A nanobody against a YlxR domain-containing protein: edits and their predicted effects

The target is a YlxR domain-containing protein from Halarsenatibacteraceae, and the binder is a nanobody; residues in both are numbered sequentially along the chains shown.

Target sequence: MSASPLEECAGCGDLRDEIELMRVVNNKGEVKVDPGSDLPGRGIYLCPQVKCLDLACEKNALKQELKVEITDELYESLVEEIKHG

Starting nanobody sequence: EVQLVESGGGLVQAGGSLRLSCAASGRTISTSLVGWFRQAPGKERTFVARITGRGGSTYYADSVKGRFTISRDNAKNTVYLQMNSLKPEDTAIYYCAARTYSISRGYYVYWGQGTQVTVSS

Predicted complex (target, then binder):
């Protein structure tokens, strides 16, 4: 069987094809959503659901993997990206 | 919105070649992760190849490495899959998908309708 480029959701832990996940990256100190999987830097993957963002925050995955503090402003911006961009 | 239309499928003899096109309309996919997937009759859809946005980095399923090449022509807003040394096992409906970000809609994965590739022995 051919391997898919699977990635793990930092929230729920499910393995999904990377195309189905939201990549969030710390690019030169700025946290961005990376739809092209182009941006250099440390990144995590999340199912595009607020539930999975909340789980990732609870686990400190964003702080640990992205090396950033999770401010209310950052959290709300990621919620916006999940729902409307 | 984004619409993806695959073309280039058809009937070909084993050992032959085809080039599939995934043409996007409505919005550019030049910065999008684009992938090719295939579904053989009675089977689940499986990954074939993908290309990243601006960097153009490629990744292939083991079953097609060395035979298939994914590429991008941003001037035509199109992604291609060049399929060489085709085998009967490559027979499937081939789908393209683009992961894109829209200011109004956020993250979306758009899928094409598929194009049939049939490789006869």
């Amino acid at each position: 069987m051919s391997a898919s480029p699977l990635e793990e959701c930092a929230g729920c832990g499910d393995l999904r094809d990377e195309i189905e996940l939201m990549r969030v990256v710390n690019n030169k100190g700025e946290v961005k959503v990376d739809p092209g999987s182009d941006l250099p830097g440390r990144g995590i993957y999340l199912c595009p659901q607020v539930k999975c963002l909340d789980l990732a925050c609870e686990k400190n995955a964003l702080k640990q993997e992205l090396k950033v503090e999770i401010t209310d402003e950052l959290y709300e911006s990621l919620v916006e990206e999940i729902k409307h961009g | 919105e984004v619409q993806l239309v695959e073309s280039g499928g058809g009937l070909v003899q084993a050992g032959g070649s085809l080039r599939l096109s995934c043409a996007a309309s409505g919005r550019t996919i030049s910065t999008s992760l684009v992938g090719w997937f295939r579904q053989a009759p009675g089977k689940e859809r499986t990954f074939v190849a993908r290309i990243t946005g601006r960097g153009g980095s490629t990744y292939y399923a083991d079953s097609v490495k060395g035979r298939f090449t994914i590429s991008r022509d941003n001037a035509k807003n199109t992604v291609y899959l060049q399929m060489n040394s085709l085998k009967p096992e490559d027979t499937a409906i081939y789908y393209c998908a683009a992961r894109t970000y829209s200011i109004s809609r956020g993250y979306y994965v758009y899928w094409g309708q598929g194009t049939q590739v049939t490789v006869s022995s």

Every structure and every outcome described here was computed, not measured, and the predicted effects on binding may be mistaken.

The first design carried G53→N/G106→K, one edit in CDR2 and one in CDR3. It underperformed its parent in silico, the parent being the best design so far, here the starting nanobody. Neither the parent nor the new design was given an interface placement that could be trusted, so there were no contacts to compare. Both edits put a longer, polar side chain where glycine has none, and that added bulk may have been unwelcome. The parent stayed as it was.

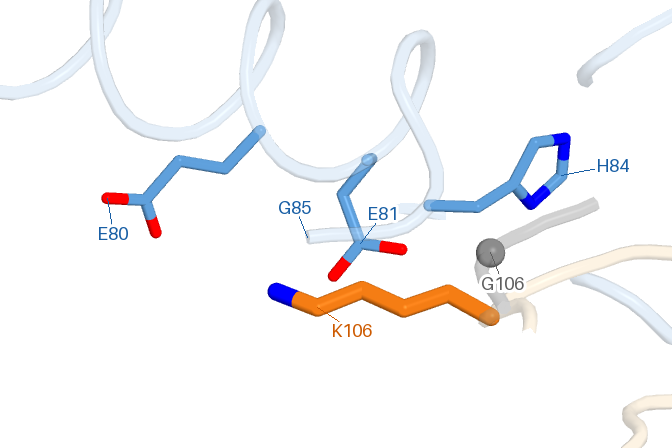
The edit G106→K, with the old side chain in gray, the new one in orange and target residues E80, E81, H84 and G85 in blue. In every panel, a dashed line is a polar contact in that particular model; the discussion ignores those that don't recur across predictions.

Next came Y101→S/S104→N, both in CDR3. This design outperformed the parent in silico and became the new parent. It also had an interface that the model placed with confidence, which the starting nanobody lacked. In it, the binder's S101 hydrogen-bonded to the target's E81, while N104 came only lightly near H84. A small hydroxyl side chain is a reasonable partner for an acidic residue, which may be part of the gain. The two edits arrived together, so neither can be credited alone.

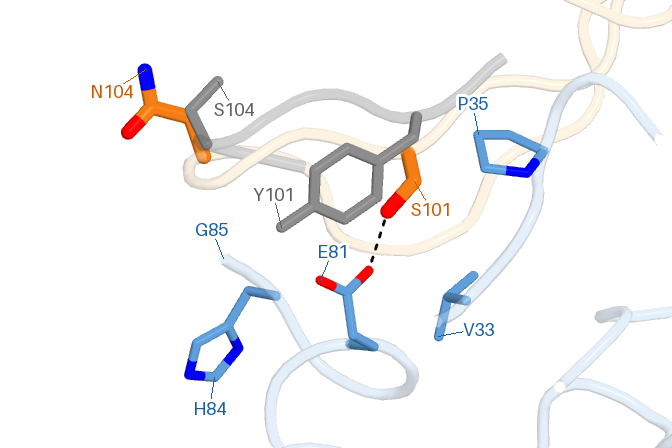
The edits Y101→S and S104→N, with target residues V33, P35, E81, H84 and G85.

The design after that combined A97→M/R99→W, again in CDR3, and is expected to reduce affinity by a large margin. In the parent, A97 made only slight contact with the target's I19, but R99 was busy: its side chain hydrogen-bonded to the backbone of E18, L21, D34 and P35 and to S37, and lay against I19 and P35. With the edits, no reliable placement remained. Tryptophan is large and aromatic but uncharged, with a single N–H to offer, so it probably could not replace arginine's many hydrogen bonds. The parent was kept.

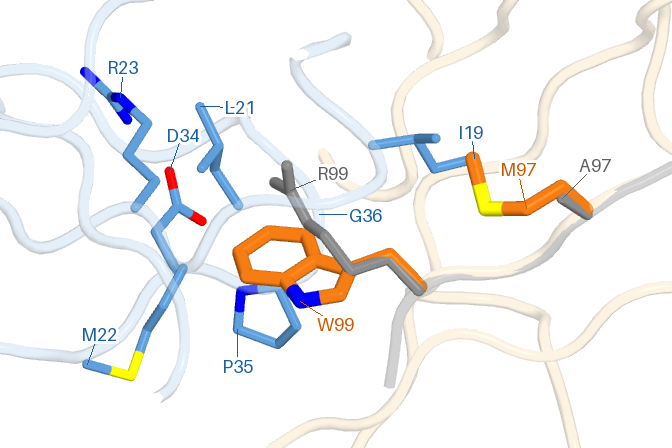
The edits R99→W and A97→M, laid onto the parent's pose, with target residues I19, L21, M22, R23, D34, P35 and G36.

I103→L/G106→L followed, two CDR3 edits whose predicted effect was negative. In the parent, I103 brushed the target's H84 and G85, and G106 lay lightly against E81, H84 and G85. The new design had no dependable placement, so the fate of those contacts is unknown. Leucine at 106 would add a greasy side chain beside charged and polar residues, a possible reason for the loss, although contacts this light explain little. Neither edit was carried forward.

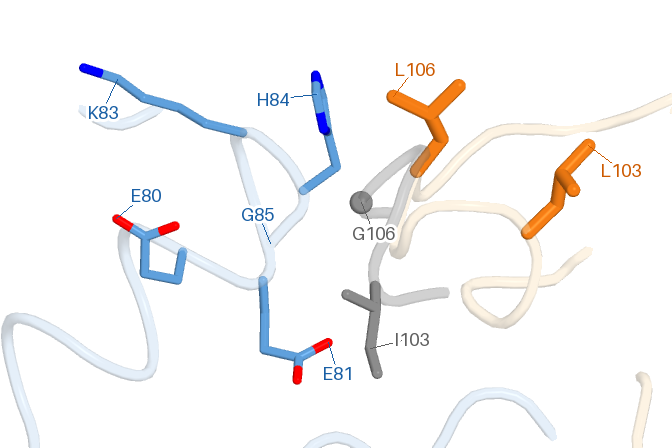
The edits G106→L and I103→L, with target residues E80, E81, K83, H84 and G85.

Four edits were then made together: T31→S in CDR1 and I103→A/N104→S/R105→T in CDR3, the third of which restored the starting residue. The design is expected to enhance affinity, and it became the new parent. S31 formed a backbone-to-backbone hydrogen bond with the target's G36, where T31 had only grazed P35 and G36. A103 and S104 no longer held steady contacts, and T105 lightly met H84 and G85, where R105 had met K83 and H84. Removing arginine's positive charge from beside the target's lysine may have helped, but the four edits cannot be separated.

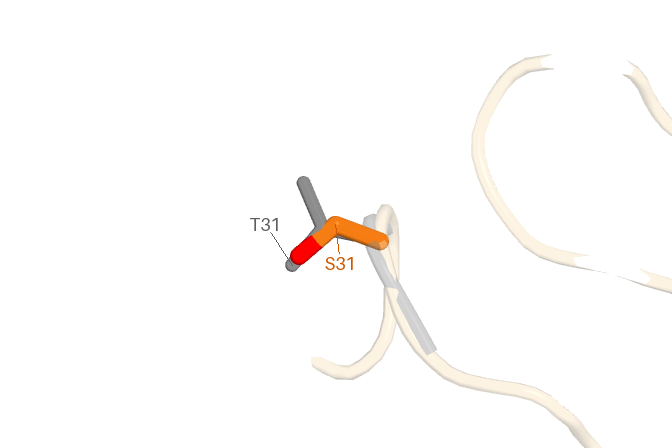
The edit T31→S, with no target residue close enough to be drawn.

G53→Q/G106→D changed the two glycines of the first design again, to different residues. The design underperformed the parent by a wide margin in silico. G53 in CDR2 had shared a backbone-to-backbone hydrogen bond with the target's G36, and G106 in CDR3 had sat lightly against E81 and K83. After the edits, the interface could no longer be placed with confidence. As before, side chains were added where glycine leaves space, and crowding is a plausible cause at either position. The parent did not change.

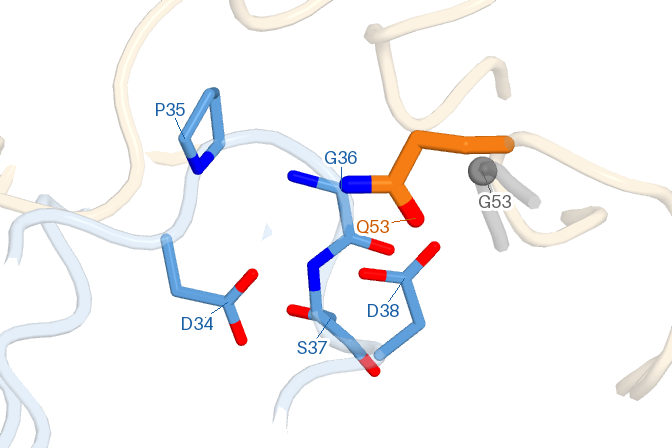
The edit G53→Q, laid onto the parent's pose, with target residues D34, P35, G36, S37 and D38.

The edits L33→I/V109→I, in CDR1 and CDR3, were conservative on paper, yet their predicted effect was strongly negative. L33 had lain against the target's E18, I19 and G36 and paired backbone to backbone with P35; V109 had rested on I19. No trustworthy placement survived. Since isoleucine is as greasy as leucine, loss of hydrophobic character is an unlikely cause, and a difference in side-chain shape is a better guess. The contacts do not explain why the drop was so large, and the parent remained.

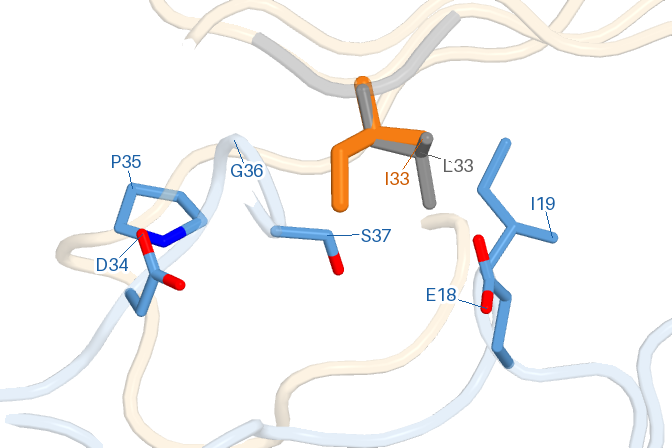
The edit L33→I, laid onto the parent's pose, with target residues E18, I19, D34, P35, G36 and S37.

S32→N/G106→H paired a CDR1 edit with another CDR3 edit at G106. The design is expected to reduce affinity greatly, and it was not kept. S32 had only skimmed the target's P35 and G36, and G106 had only skimmed E81 and K83; the new design had no placement worth reading. Contacts so slight do not account for a large loss. Both new side chains are bigger than the old ones, so a lack of room is possible.

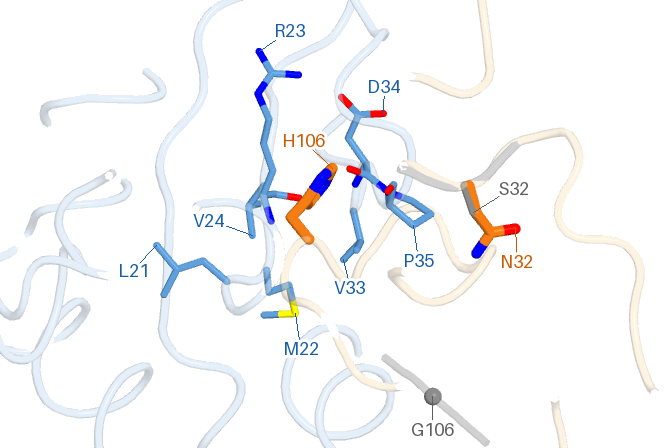
The edits G106→H and S32→N, laid onto the parent's pose, with target residues L21, M22, R23, V24, V33, D34 and P35.

With T52→P/Y107→N, in CDR2 and CDR3, the design fell far below the parent in silico. T52 had leaned on the target's S37. Y107 had done much more: its side chain hydrogen-bonded to the backbone of L21 and covered L21, M22, V33, P35 and P48, while its backbone paired with that of E81. The placement lost all confidence. Asparagine is small and polar, so it would be a poor cover for that mostly greasy patch, though proline at 52 may have contributed too. The parent stayed.

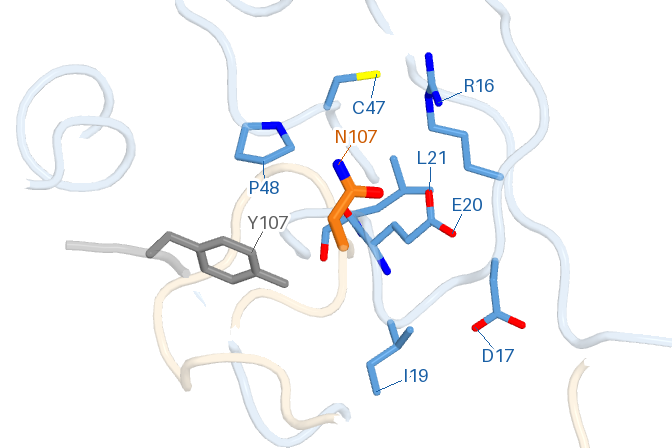
The edit Y107→N, laid onto the parent's pose, with target residues R16, D17, I19, E20, L21, C47 and P48.

The next design joined G55→L/Y59→R in CDR2 with T105→F/Y108→S in CDR3. Its predicted affinity was about level with the parent's, so the parent was retained. L55 packed against the target's D38 and hydrogen-bonded to it through its backbone, where G55 had only grazed it. R59 still rested on P5, as Y59 had, and F105 kept the same light contact with H84 and G85. S108 lightly met those two residues, where Y108 had held nothing steady. Elsewhere, G53 gained a backbone hydrogen bond to D38, but V109 lost its packing on I19. Gains and losses may simply have offset one another.

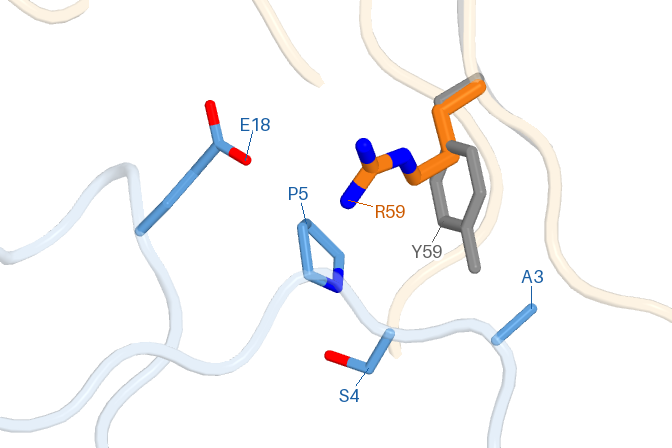
The edit Y59→R, with target residues A3, S4, P5 and E18.

T52→N/S101→Y came next, the second edit restoring the tyrosine of the starting nanobody. The predicted effect was negative and large. In the parent, T52 in CDR2 lay against the target's S37, and S101 in CDR3 packed on P35 and hydrogen-bonded to E81. The edited design had no credible placement. Tyrosine is much larger than serine and may not fit so close to P35 and E81, but the change at 52 came with it. The parent was unchanged.

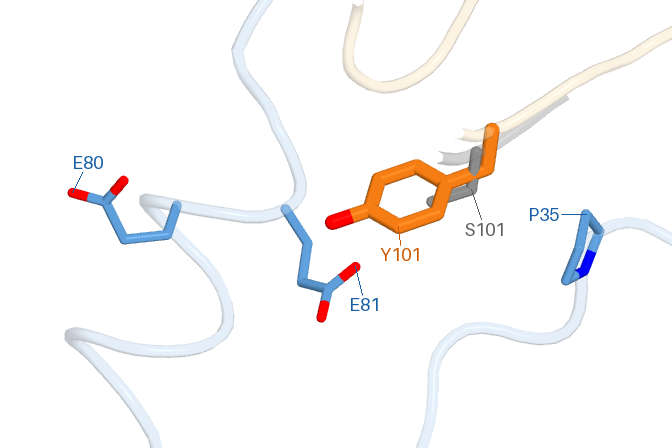
The edit S101→Y, with target residues P35, E80 and E81.

G106→T/Y107→F altered two neighbors in CDR3, and the design underperformed the parent heavily in silico. G106 had touched the target's E81 and K83 only lightly, while Y107 made the same broad contacts described above. Confidence in the placement disappeared. Phenylalanine keeps the aromatic ring but lacks the hydroxyl, so it could not make the side-chain hydrogen bond to L21. That is one possible reason; the added bulk at 106 is another. Neither edit was carried forward.

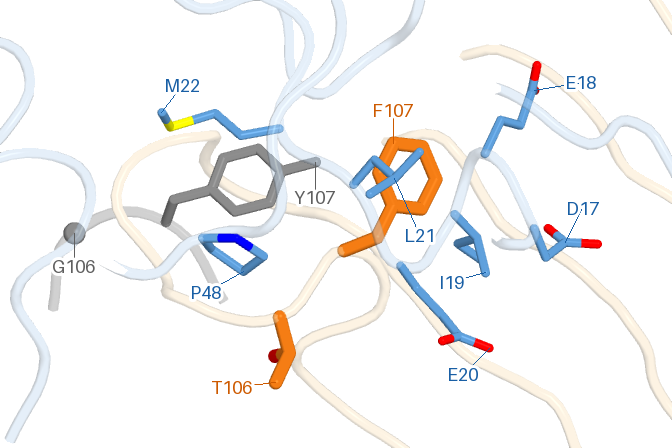
The edits Y107→F and G106→T, laid onto the parent's pose, with target residues D17, E18, I19, E20, L21, M22 and P48.

Y108→A/V109→A trimmed two adjacent CDR3 side chains. This design is expected to enhance affinity by a large margin, and it became the new parent. Y108 had held no steady contact and neither did A108; V109 had packed on the target's I19, and A109 only brushed I19 and E20. The gains lay elsewhere: G53 and G55 each made a backbone hydrogen bond to D38, and Y107 paired backbone to backbone with I82. There were losses too, since S101 no longer packed on P35 and Y107 gave up its contacts with L21, including the hydrogen bond, which therefore seems dispensable. Smaller side chains may have let the loop settle differently, but the contacts do not fully explain so large a gain.

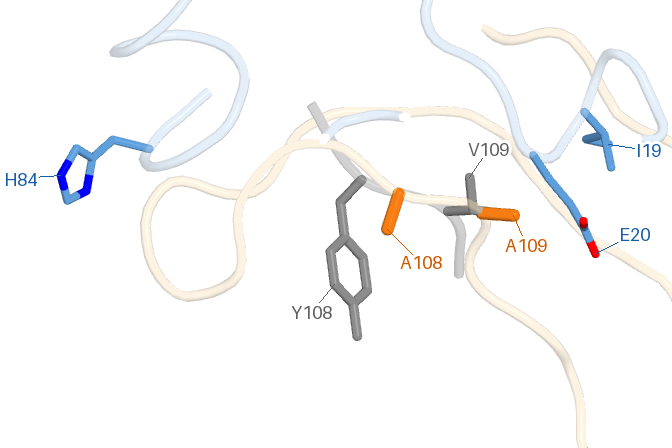
The edits V109→A and Y108→A, with target residues I19, E20 and H84.

A97→M/S102→N/A103→Y/Y107→M changed four CDR3 positions at once, and the design fell far short of the parent in silico. A97, S102 and A103 had made only faint contacts, with the target's I19, with H84, and with K83 and H84 respectively. Y107 had packed on M22, V33, P35, P48 and E81. No reliable placement was left. Methionine is greasy but has no flat aromatic ring, which may have mattered, though any of the other three edits could share the blame. The parent was kept.

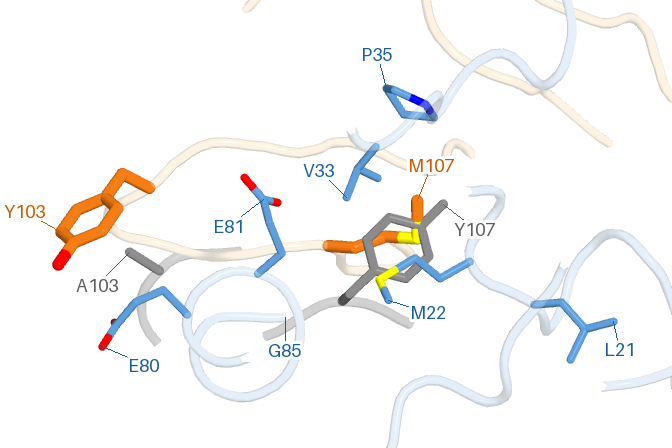
The edits Y107→M and A103→Y, with target residues L21, M22, V33, P35, E80, E81 and G85.

R50→K/Y107→M, in CDR2 and CDR3, is expected to reduce affinity, though less severely. Here the placement held, so the contacts can be compared. K50 preserved the salt bridge with the target's E18 and added a hydrogen bond to S4. M107 covered only M22 and P48, and its backbone paired with E81 instead of I82. F47 and Y59 also let go of P5. Since lysine kept the charge pairing, the thinner cover at 107 is the likelier weakness, but the edits were not tested apart. The parent stood.

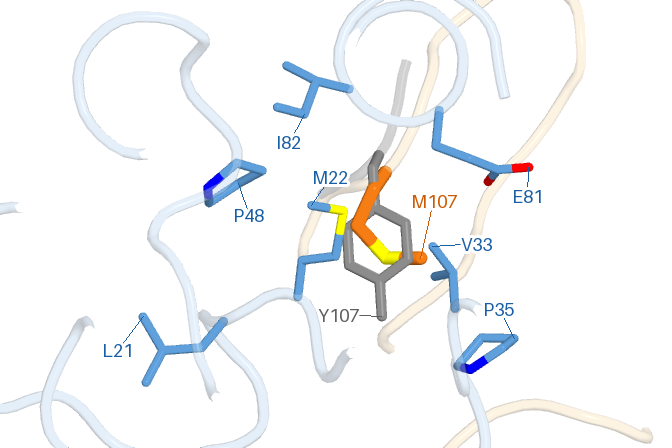
The edit Y107→M, with target residues L21, M22, V33, P35, P48, E81 and I82.

Y59→W/Y107→V followed, and its predicted effect was strongly negative. W59 lost the steady contact that Y59 had made with the target's P5. V107 packed on M22 alone, with its backbone paired to E81. Some contacts appeared: T52 hydrogen-bonded to D38, S101 packed on P35 but left G85, and W111 packed on E20. They did not make up the difference. Valine is much smaller than tyrosine and probably left most of the greasy patch uncovered. The parent remained in place.

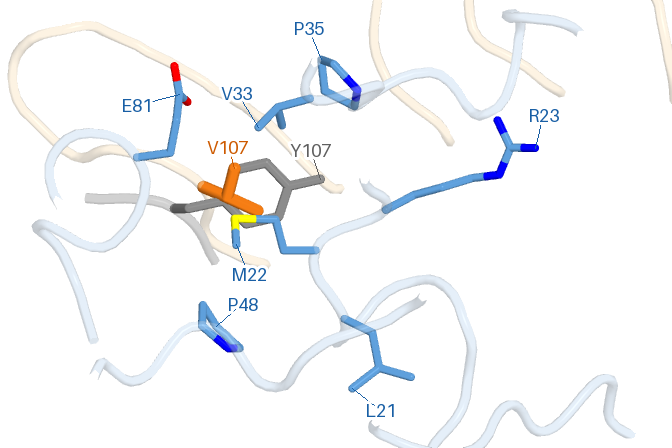
The edit Y107→V, with target residues L21, M22, R23, V33, P35, P48 and E81.

The last design carried T52→H/S102→N, in CDR2 and CDR3, and underperformed the parent by a large margin in silico. Locally, little seemed wrong: H52 still packed on the target's S37 and added a side-chain hydrogen bond to its backbone, and N102 brushed H84 just as S102 had. The losses were nearby, where G53 and G55 gave up their backbone hydrogen bonds to D38 and Y59 left P5. The bulkier histidine may have disturbed its neighbors. Neither edit was kept.

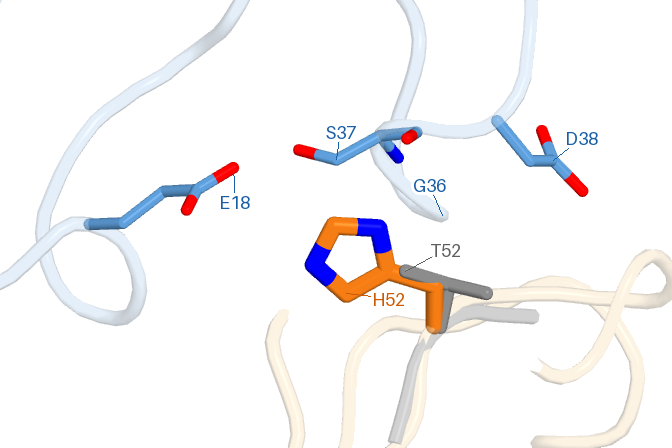
The edit T52→H, with target residues E18, G36, S37 and D38.

The best design overall was therefore the one that introduced Y108→A/V109→A on top of the earlier gains. It differs from the starting nanobody by T31→S, Y101→S, I103→A, R105→T, Y108→A and V109→A, and its predicted affinity is far better than the start's.

Final nanobody sequence: EVQLVESGGGLVQAGGSLRLSCAASGRTISSSLVGWFRQAPGKERTFVARITGRGGSTYYADSVKGRFTISRDNAKNTVYLQMNSLKPEDTAIYYCAARTSSASTGYAAYWGQGTQVTVSS

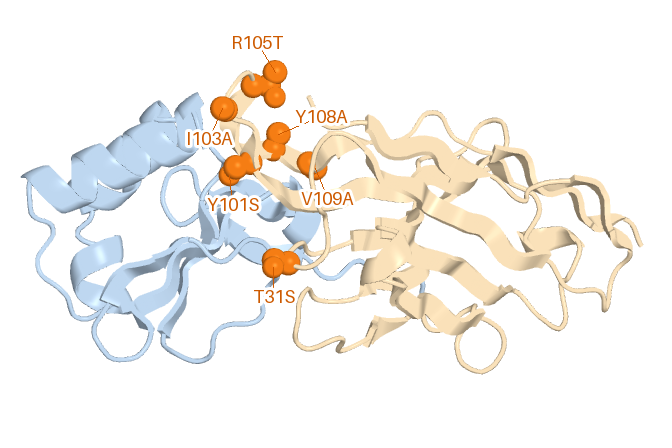
The whole final complex, with the target in pale blue, the binder in pale orange and the side chains that differ from the start as orange spheres.

What do the predictions favor against this target? First, positive charge facing E18: R50 forms a salt bridge there, and lysine could keep it. R99 reaches the backbone of E18, L21, D34 and P35 as well as S37, and the one replacement tried, tryptophan, did badly alongside A97→M.

Second, a large aromatic side chain at 107, to cover M22, V33, P35 and P48. Asparagine, phenylalanine, methionine and valine all fared worse there, though always with other edits. L33, F37, F47 and Y59 add greasy contacts around I19 and P5; arginine at 59 was tolerated within a neutral set of edits.

Third, a CDR2 loop whose backbone can reach G36 and D38. G53 is best left as glycine, and T52 as threonine, on the evidence of paired edits; leucine at 55 appeared in the neutral design.

Finally, small residues along much of CDR3. Serine at 101 suits E81, and alanines at 103, 108 and 109 belong to the best design. Avoid side chains at G106, where all five tried accompanied a predicted loss, and be wary of positive charge near K83. Because nearly every lesson rests on combined edits, single changes would be the natural next test.